Student: One arginine on a target helix is touched by both antibody chains at once. What surrounds it?

The target, a GIY-YIG nuclease family protein from Cytophagales: MPCRVGITTDPAKRKSYWESQVIGLKNWKILASYNAKSKALEHEKRYAERYGCKLSLGGVDGKGSWSVYRFEYLRTKPEKKPKS

The starting antibody Fv, numbered sequentially along each chain: VH: QVQLTESGPGLVAPSQSLSITCTVSGFSLSSYHVHWVRQPPGKGLEWLVVIRYNGSEYYNSALKSRLSISKDNSKSQVFLKMNSLQTDDTAMYYCARDDFSFYWGQGTTLTVSS VL: DIELTQSPATLSVTPGDSVSLSCRASQSILKFLHWYQQKSHESPRLLIKYASILESGIPSRFSGSGSGTDFTLSINSVETEDFGMYFCQQLFSNTTTFGGGTKLEIK

This is the structural model for those sequences.
Amino acid sequence: MPCRVGITTDPAKRKSYWESQVIGLKNWKILASYNAKSKALEHEKRYAERYGCKLSLGGVDGKGSWSVYRFEYLRTKPEKKPKS
Amino acid sequence: QVQLTESGPGLVAPSQSLSITCTVSGFSLSSYHVHWVRQPPGKGLEWLVVIRYNGSEYYNSALKSRLSISKDNSKSQVFLKMNSLQTDDTAMYYCARDDFSFYWGQGTTLTVSS
Amino acid sequence: DIELTQSPATLSVTPGDSVSLSCRASQSILKFLHWYQQKSHESPRLLIKYASILESGIPSRFSGSGSGTDFTLSINSVETEDFGMYFCQQLFSNTTTFGGGTKLEIK
């Protein structure tokens, strides 16, 4: 079952986003939190490499501490292109 | 329910080889890493080896020449082999599932004695 | 190799006391530090993952803190069932290491 790992300053909002983007989302977890974005990115990278999860691309996060999250899913929904 | 069960010979003579099996349930070996760790009586934990979800192997460098690990994903089994056993290899041997923290089996005792 | 140094080696307390156990890493390991409890003749039991996340089913009197090189396991109001060995573990590198342990014993 594929998995994703990502970082966010708003886990509840980010979970709702992924619930709208994938089918069969399960096992959502917060792995750790950091004050520095660079440390959260390093954790995300190490987790992705170790467990073969996809990195989360895109998105703009707010202020506060950086949470590292992961989840599993069956498949992604068709991608909506950003308007530009 | 996650379970790991170690099985091995119990008693082995010096210079012989150890073969231990970790049988797992409640998760897939294609999705998680499995480690072997030993603990000599009254002593601390010594990490031995990992086989990762994708088959990659990393060894304790001090023991690498005597160790090998393999798995059979379809049988849910992980295999540890250790050669040239000596009395100081007497320990409890554990396997553990890894998702950045360990979920441990109950362990199996190996005694190396003439 | 990443060394983990646990202190003190032994901690003698009376039930009801609050205690702190230390684990120091030889280099930064971010929050890739886990704490285990091991009672006599049992396998280790996960208490805290990623330095501070309490494992499901572990009493709330246990807590963890730290990031980088210095980590603490705290037990608020020790109970008789808490006596035993405590180990820290890093999973930062491709290999893992354990601390030498702290024995929590009744005074």
């Amino acid at each position: 079952m594929p998995c994703r790992v990502g970082i966010t300053t708003d886990p509840a909002k980010r979970k709702s986003y992924w619930e709208s983007q994938v089918i069969g989302l399960k096992n959502w977890k917060i792995l750790a939190s950091y004050n520095a974005k660079s440390k959260a990115l390093e954790h995300e990278k190490r987790y992705a490499e170790r467990y073969g999860c996809k990195l989360s691309l895109g998105g703009v996060d707010g202020k506060g501490s950086w949470s590292v999250y992961r989840f599993e899913y069956l498949r992604t929904k068709p991608e909506k292109k950003p308007k530009s | 329910q996650v379970q790991l069960t170690e099985s091995g010979p119990g008693l082995v003579a010096p210079s012989q080889s150890l073969s231990i099996t970790c049988t797992v349930s409640g998760f897939s070996l294609s999705s998680y890493h499995v480690h072997w760790v030993r603990q000599p009586p009254g002593k601390g934990l010594e990490w031995l080896v990992v086989i990762r979800y994708n088959g990659s192997e990393y060894y304790n460098s001090a023991l690498k020449s005597r160790l090998s690990i393999s798995k059979d994903n379809s049988k849910s089994q992980v295999f540890l082999k250790m050669n040239s056993l000596q009395t100081d290899d007497t320990a409890m041997y554990y396997c553990a599932r890894d998702d950045f923290s360990f979920y441990w089996g109950q362990g199996t005792t190996l005694t190396v004695s003439s | 190799d990443i060394e983990l140094t646990q202190s003190p080696a032994t901690l003698s307390v009376t039930p009801g006391d609050s205690v702190s156990l230390s684990c120091r890493a030889s280099q930064s390991i971010l929050k890739f530090l886990h704490w285990y409890q091991q009672k006599s003749h049992e396998s280790p039991r996960l208490l805290i993952k990623y330095a501070s996340i309490l494992e499901s089913g572990i009493p709330s009197r246990f807590s963890g803190s730290g990031s980088g090189t210095d980590f603490t396991l705290s037990i608020n109001s020790v109970e008789t069932e808490d006596f035993g060995m405590y180990f820290c573990q890093q999973l930062f590198s491709n290999t893992t290491t354990f601390g030498g342990g702290t024995k929590l014993e009744i005074k």

Tutor: That is the target's Arg50. The helical part of the site also includes Lys39, Glu42, His43, Arg46, Tyr47 and Tyr51, beside a strand running from Lys29 to Tyr34. All structures here, and all verdicts on binding, come from computation rather than measurement.

Student: What does heavy-chain D99I do? Asp99, in CDR-H3, only grazes the target's Tyr51.

Tutor: Predicted binding is much weaker, and no reliable pose emerges. So slight a contact cannot explain that; perhaps the aspartate supports the loop's shape.

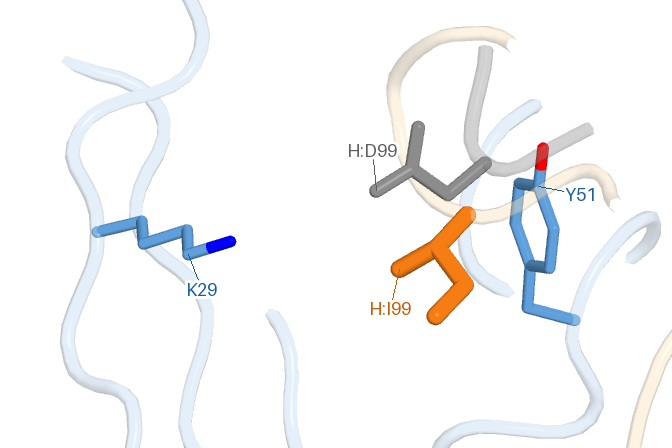
Heavy-chain D99I laid onto the earlier pose near the target's Lys29 and Tyr51, with the old side chain gray, the new one orange and target residues blue. Throughout, dashed lines are the polar contacts of just the one model drawn; the text counts only contacts that most of the models share.

Student: And heavy-chain F100L? Phe100 rests against the target's Tyr47 and Tyr51, and its backbone hydrogen-bonds to Tyr51.

Tutor: It is inferior by the score. Leucine packs against the target's Lys29 and Tyr47 but loses Tyr51. It may give up aromatic packing without offering a polar interaction in return.

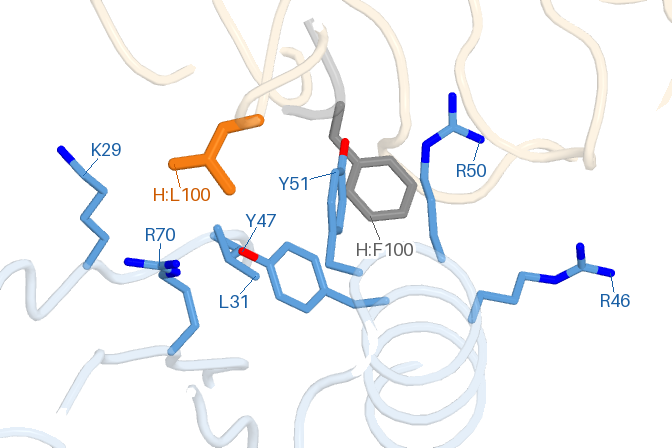
Heavy-chain F100L among target residues including Lys29, Tyr47 and Tyr51.

Student: In CDR-L1, light-chain Lys31 lies against the target's Ala32 and Tyr34 and hydrogen-bonds to the Ser33 backbone. What about K31D?

Tutor: That is predicted to be very harmful. Aspartate forms a salt bridge with the target's Lys39, but the pose shifts, and light-chain Leu30 and Tyr50 lose packing. Lysine's reach to the strand probably helps position the antibody.

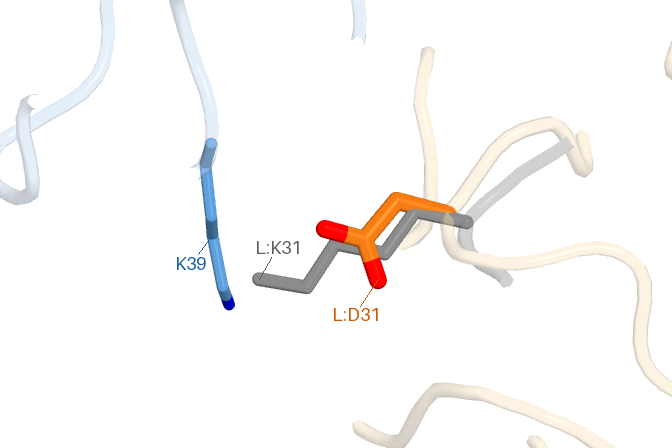
Light-chain K31D with the target's Lys39, the old binder laid onto the new pose.

Student: Light-chain Leu30 nestles against the target's Tyr34, Lys39 and Glu42. How does L30G fare?

Tutor: Predicted binding is far weaker. Glycine makes no lasting contact, and light-chain Lys31 loses its bond to the target's Ser33. Despite new heavy-chain contacts, removing the side chain seems to loosen the hold where strand meets helix.

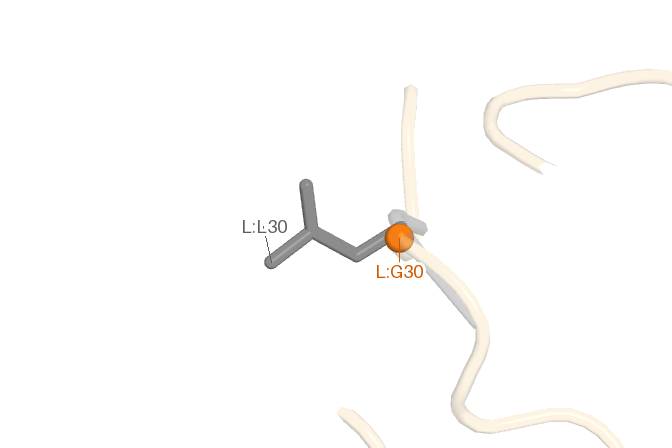
Light-chain L30G, the old binder laid onto the new pose, with no target residue close enough to draw.

Student: Suppose heavy-chain R52Y comes with light-chain Y50N. Arg52 presses against the target's like-charged Arg50, while Tyr50 packs against its Leu31 and His43.

Tutor: The pair is predicted to be harmless, with no clear gain, so the starting design remains the current lead. Tyr52 hardly reaches the target's Arg50. Asn50 loses His43 but touches Leu31 and hydrogen-bonds to its backbone. Relieved repulsion might offset lost packing, though the two effects cannot be separated.

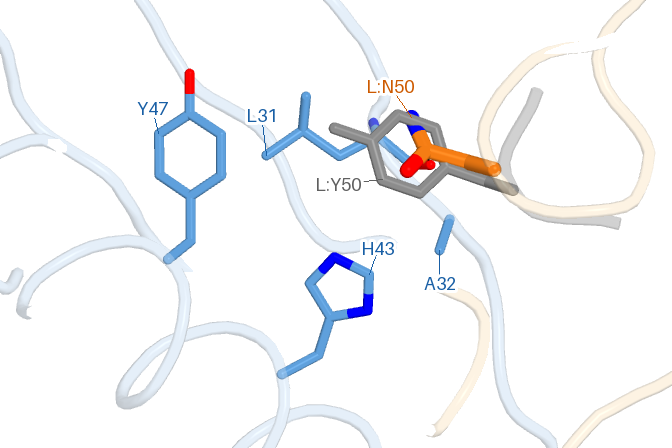
Light-chain Y50N with the target's Leu31, Ala32, His43 and Tyr47.

Student: Heavy-chain Asp98 hydrogen-bonds to the target's Tyr51. Does the extra methylene of D98E matter?

Tutor: Predicted binding is stronger, and this variant becomes the current lead. Glutamate keeps the hydrogen bond, packs against Tyr51 and adds a salt bridge to the target's Arg50. The longer side chain probably lets one carboxylate serve both partners.

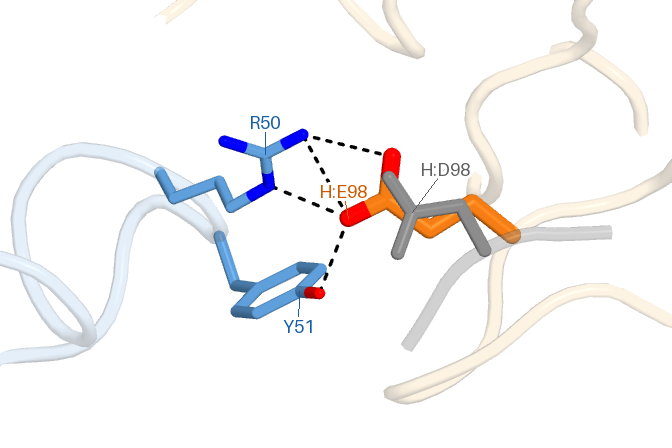
Heavy-chain D98E with the target's Arg50 and Tyr51.

Student: With Glu98 in place, heavy-chain Arg52 still sits near the positive charge of the target's Arg50. What happens with R52I?

Tutor: The variant is inferior to the current lead by the score. Isoleucine finds no stable contact, heavy-chain His33 and Tyr53 come off the target's Tyr51, and light-chain Leu91 loses its backbone bond to Arg50. A branched side chain here may unsettle its neighbours, outweighing any relief from repulsion.

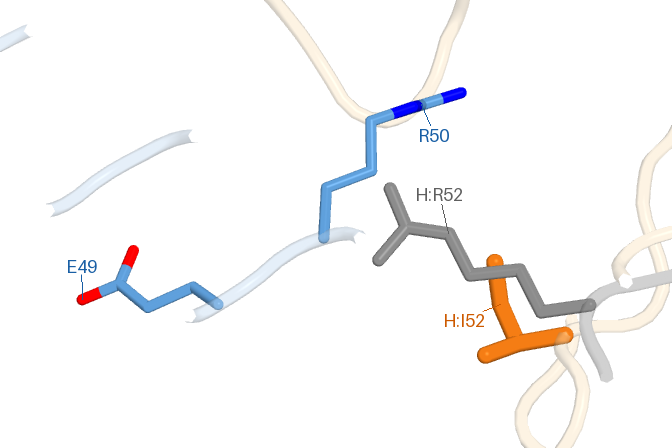
Heavy-chain R52I with the target's Glu49 and Arg50.

Student: How about light-chain L30V/S93F? Leu30 now touches the target's His43 along with Tyr34, Lys39 and Glu42, and the Ser93 backbone hydrogen-bonds to the target's Arg50.

Tutor: Together they weaken predicted binding. Valine retains only Tyr34 and Glu42. Phe93 keeps the backbone bond and leans on the target's Arg46, but light-chain Phe92 loses its bond to that arginine. Valine may be too short, which would fit the glycine result, though either change could be responsible.

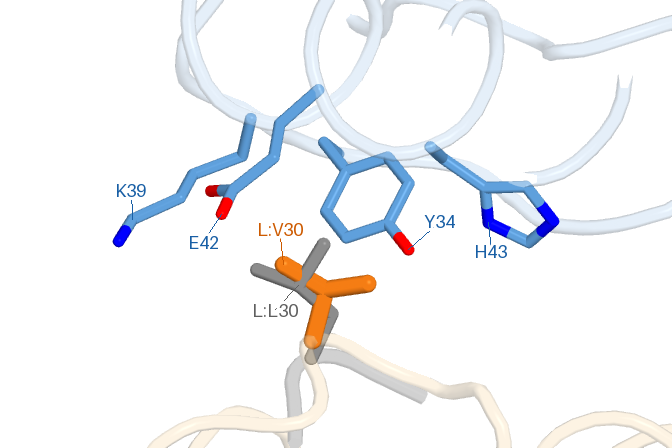
Light-chain L30V with the target's Tyr34, Lys39, Glu42 and His43.

Student: In CDR-L3, light-chain Phe92 packs against the target's Arg46 and hydrogen-bonds to it through the backbone, while Asn94 just brushes the target's Arg50. What of F92W/N94I?

Tutor: This pair is predicted to be harmful. Tryptophan keeps both Arg46 interactions and reaches the target's Glu42, and Ile94 remains marginal. Heavy-chain Phe100 loses the target's Tyr47, but the contacts give no clear explanation.

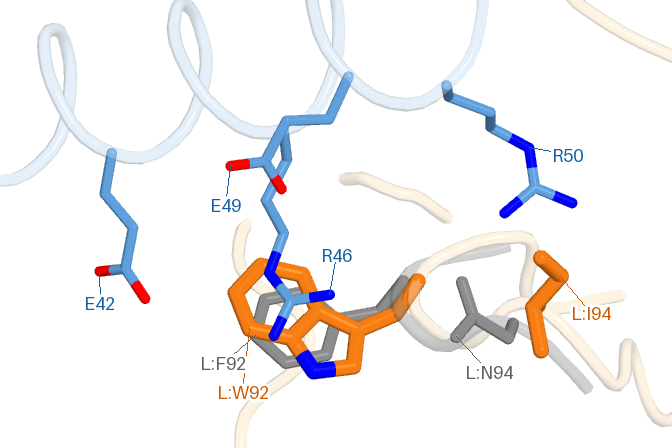
Light-chain F92W/N94I with the target's Glu42, Arg46, Glu49 and Arg50.

Student: And light-chain F92Y alone, adding a hydroxyl to the ring that rests on the target's Arg46?

Tutor: Predicted binding is about the same, and the current lead stays. Tyrosine preserves the packing and backbone bond while adding hydrogen bonds to the target's Glu42 and Arg46. These may merely replace bonds to water.

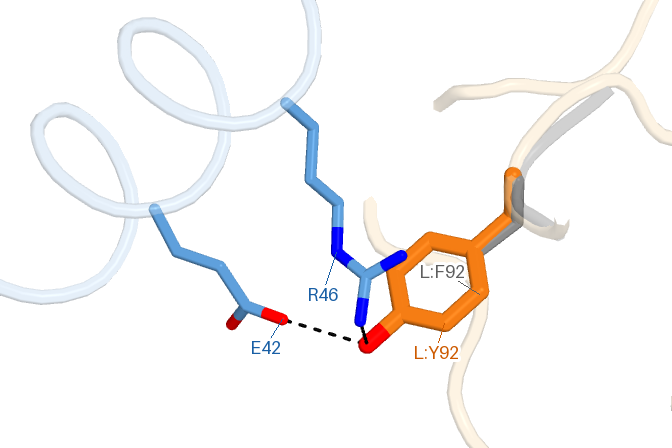
Light-chain F92Y with the target's Glu42 and Arg46.

Student: Take heavy-chain E98Q with light-chain F92R. Glu98 engages the target's Arg50 and Tyr51, and Phe92 its Arg46.

Tutor: That variant is far inferior by the score, with no dependable pose. Glutamine cannot form a salt bridge, and the new arginine would face another arginine. Both plausibly suit this positive surface poorly, but their shares are unknown.

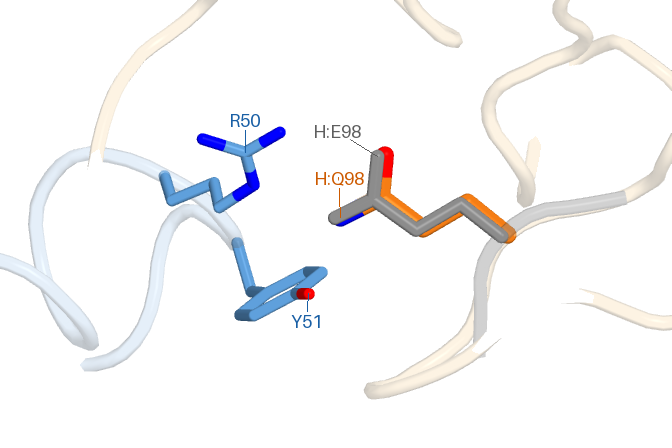
Heavy-chain E98Q laid onto the earlier pose, with the target's Arg50 and Tyr51.

Student: Light-chain Phe32 sits against the target's His43 and Arg46. What does F32R bring?

Tutor: Much weaker predicted binding, and the complex cannot be modelled with confidence. Replacing a flat ring with a flexible, positive side chain beside Arg46 probably costs packing and adds repulsion.

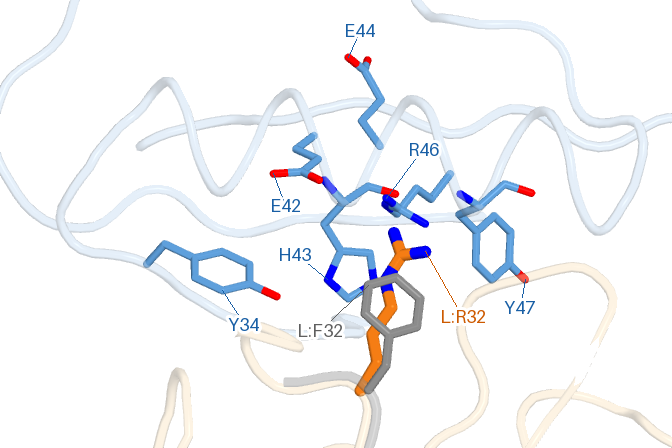
Light-chain F32R laid onto the earlier pose, among target residues including His43, Arg46 and Tyr47.

Student: What if light-chain Phe92, with its packing and backbone bond to the target's Arg46, undergoes F92Q?

Tutor: The change is predicted to be harmful. Glutamine still touches Arg46 and hydrogen-bonds to it, but the backbone bond disappears. Since tyrosine is tolerated, a ring of that size seems to hold the arginine better than an amide does.

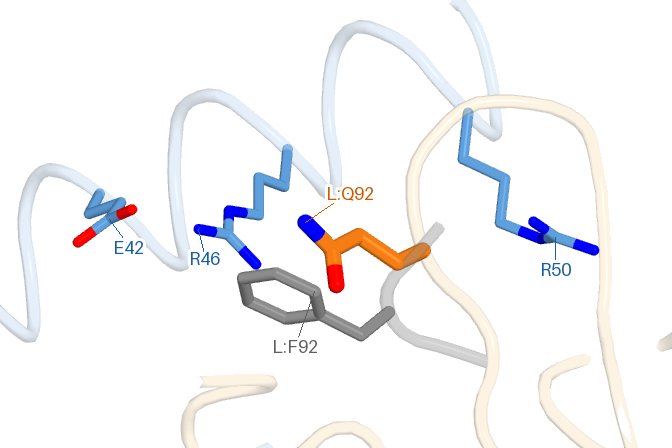
Light-chain F92Q with the target's Glu42, Arg46 and Arg50.

Student: Consider heavy-chain F100W with light-chain K31N. In the current lead, Phe100 touches the target's Lys29, Leu31, Tyr47 and Arg70, while Lys31 holds the strand from Ala32 to Tyr34.

Tutor: Predicted binding comes out weaker. Trp100 keeps that packing and adds hydrogen bonds to the target's Tyr47 and Tyr51. Asn31 bonds instead to the target's Leu31 backbone and His43, and light-chain Leu30 loses Tyr34. Releasing that stretch of strand is a plausible cause, as with aspartate, although tryptophan's effect is not isolated.

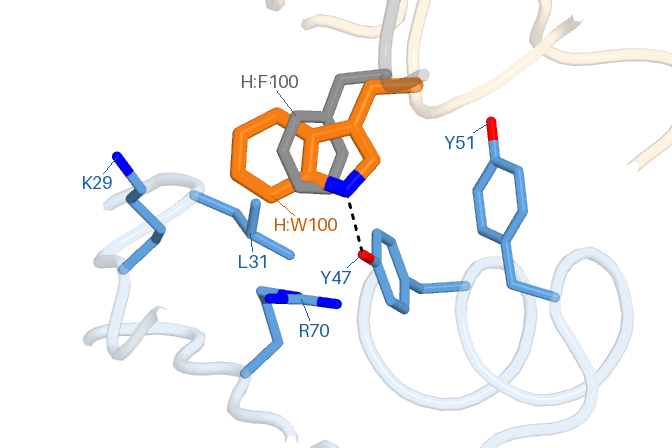
Heavy-chain F100W with the target's Lys29, Leu31, Tyr47, Tyr51 and Arg70.

Student: Light-chain Ile53, in CDR-L2, touches the target's Leu31. How does I53T compare?

Tutor: It is predicted to be harmless but no advance, so isoleucine stays. Threonine only skims the target's Ile30 and Leu31, suggesting that this peripheral contact contributes little.

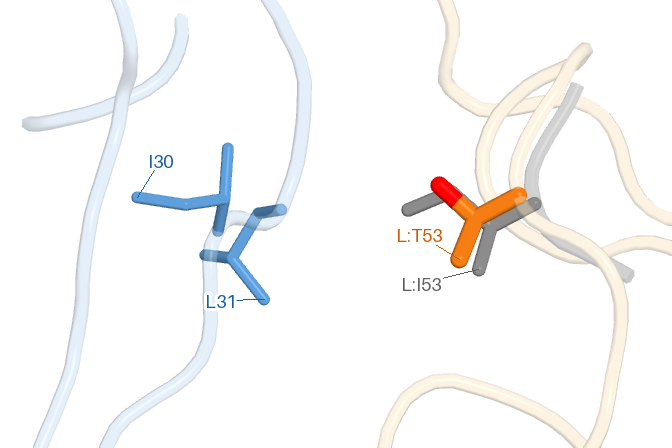
Light-chain I53T with the target's Ile30 and Leu31.

Student: What about light-chain F32W, where phenylalanine lies against the target's His43 and Arg46?

Tutor: It is superior by the score and becomes the current lead. Tryptophan keeps both contacts and extends to the target's Tyr47, Arg50 and Tyr51. Its broad, uncharged ring probably covers more of the helix without the repulsion that arginine would bring.

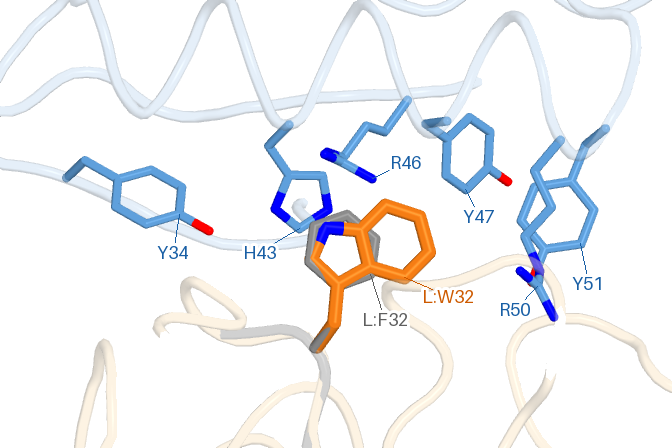
Light-chain F32W with target residues including His43, Arg46, Tyr47, Arg50 and Tyr51.

Student: And heavy-chain F100D with light-chain Y50W? Phe100 now contacts the target's Tyr47, Tyr51 and Arg70, and Tyr50 its Leu31 and His43.

Tutor: Predicted binding is stronger, making this the current lead. Asp100 touches and hydrogen-bonds to the target's Tyr47, while Trp50 keeps Leu31 and His43 and gains Tyr47. The larger light-chain ring may take over packing as aspartate supplies a polar bond that leucine could not. Neither change can be credited alone.

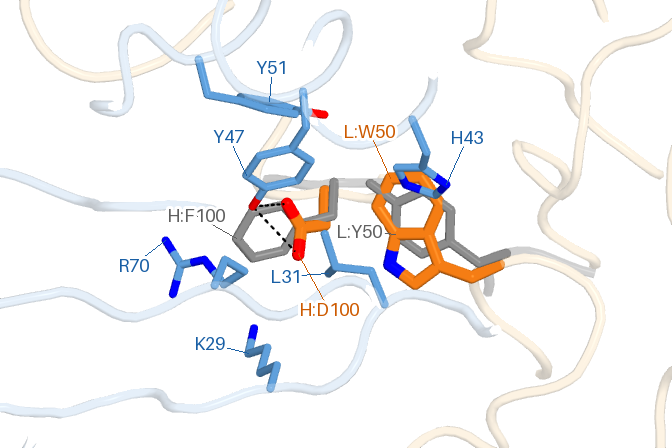
Heavy-chain F100D and light-chain Y50W among target residues including Leu31, His43, Tyr47 and Tyr51.

Student: Which design is best overall?

Tutor: That one, carrying heavy-chain D98E/F100D and light-chain F32W/Y50W. It is far superior to the start by the score, and its interface is modelled with confidence.

Its sequence is: VH: QVQLTESGPGLVAPSQSLSITCTVSGFSLSSYHVHWVRQPPGKGLEWLVVIRYNGSEYYNSALKSRLSISKDNSKSQVFLKMNSLQTDDTAMYYCAREDDSFYWGQGTTLTVSS VL: DIELTQSPATLSVTPGDSVSLSCRASQSILKWLHWYQQKSHESPRLLIKWASILESGIPSRFSGSGSGTDFTLSINSVETEDFGMYFCQQLFSNTTTFGGGTKLEIK

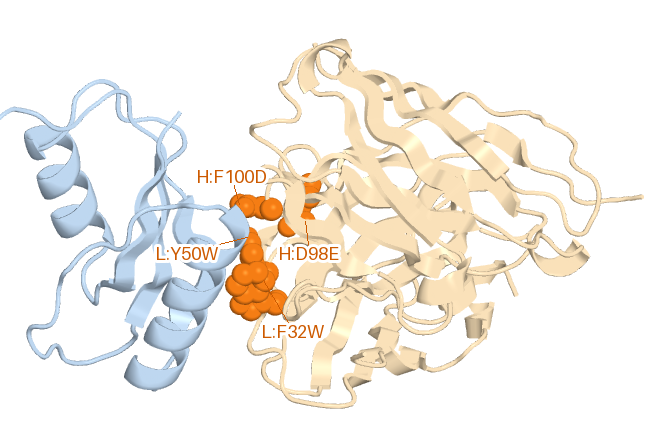
The final complex, with the target pale blue, the binder pale orange and side chains that differ from the start as orange spheres.

Student: So what does this target want from a binder?

Tutor: The predictions favor an acid long enough to reach both the target's Arg50 and Tyr51, as heavy-chain Glu98 does, and broad aromatic cover over the helix, as light-chain Trp32 provides. Around the target's Tyr47, they favor light-chain Trp50 and heavy-chain Asp100 as a pair.

They also favor keeping light-chain Leu30 between strand and helix, light-chain Lys31 reaching the strand backbone, and phenylalanine or tyrosine at light-chain 92 against the target's Arg46. Backbone hydrogen bonds from light-chain 91 to 93 hold the target's two helical arginines, while light-chain 53 appears more forgiving.

They argue against shortening light-chain 30 or 31, placing new positive charge beside the target's Arg46, and putting isoleucine at heavy-chain 52 or 99, however dispensable those residues look from their contacts.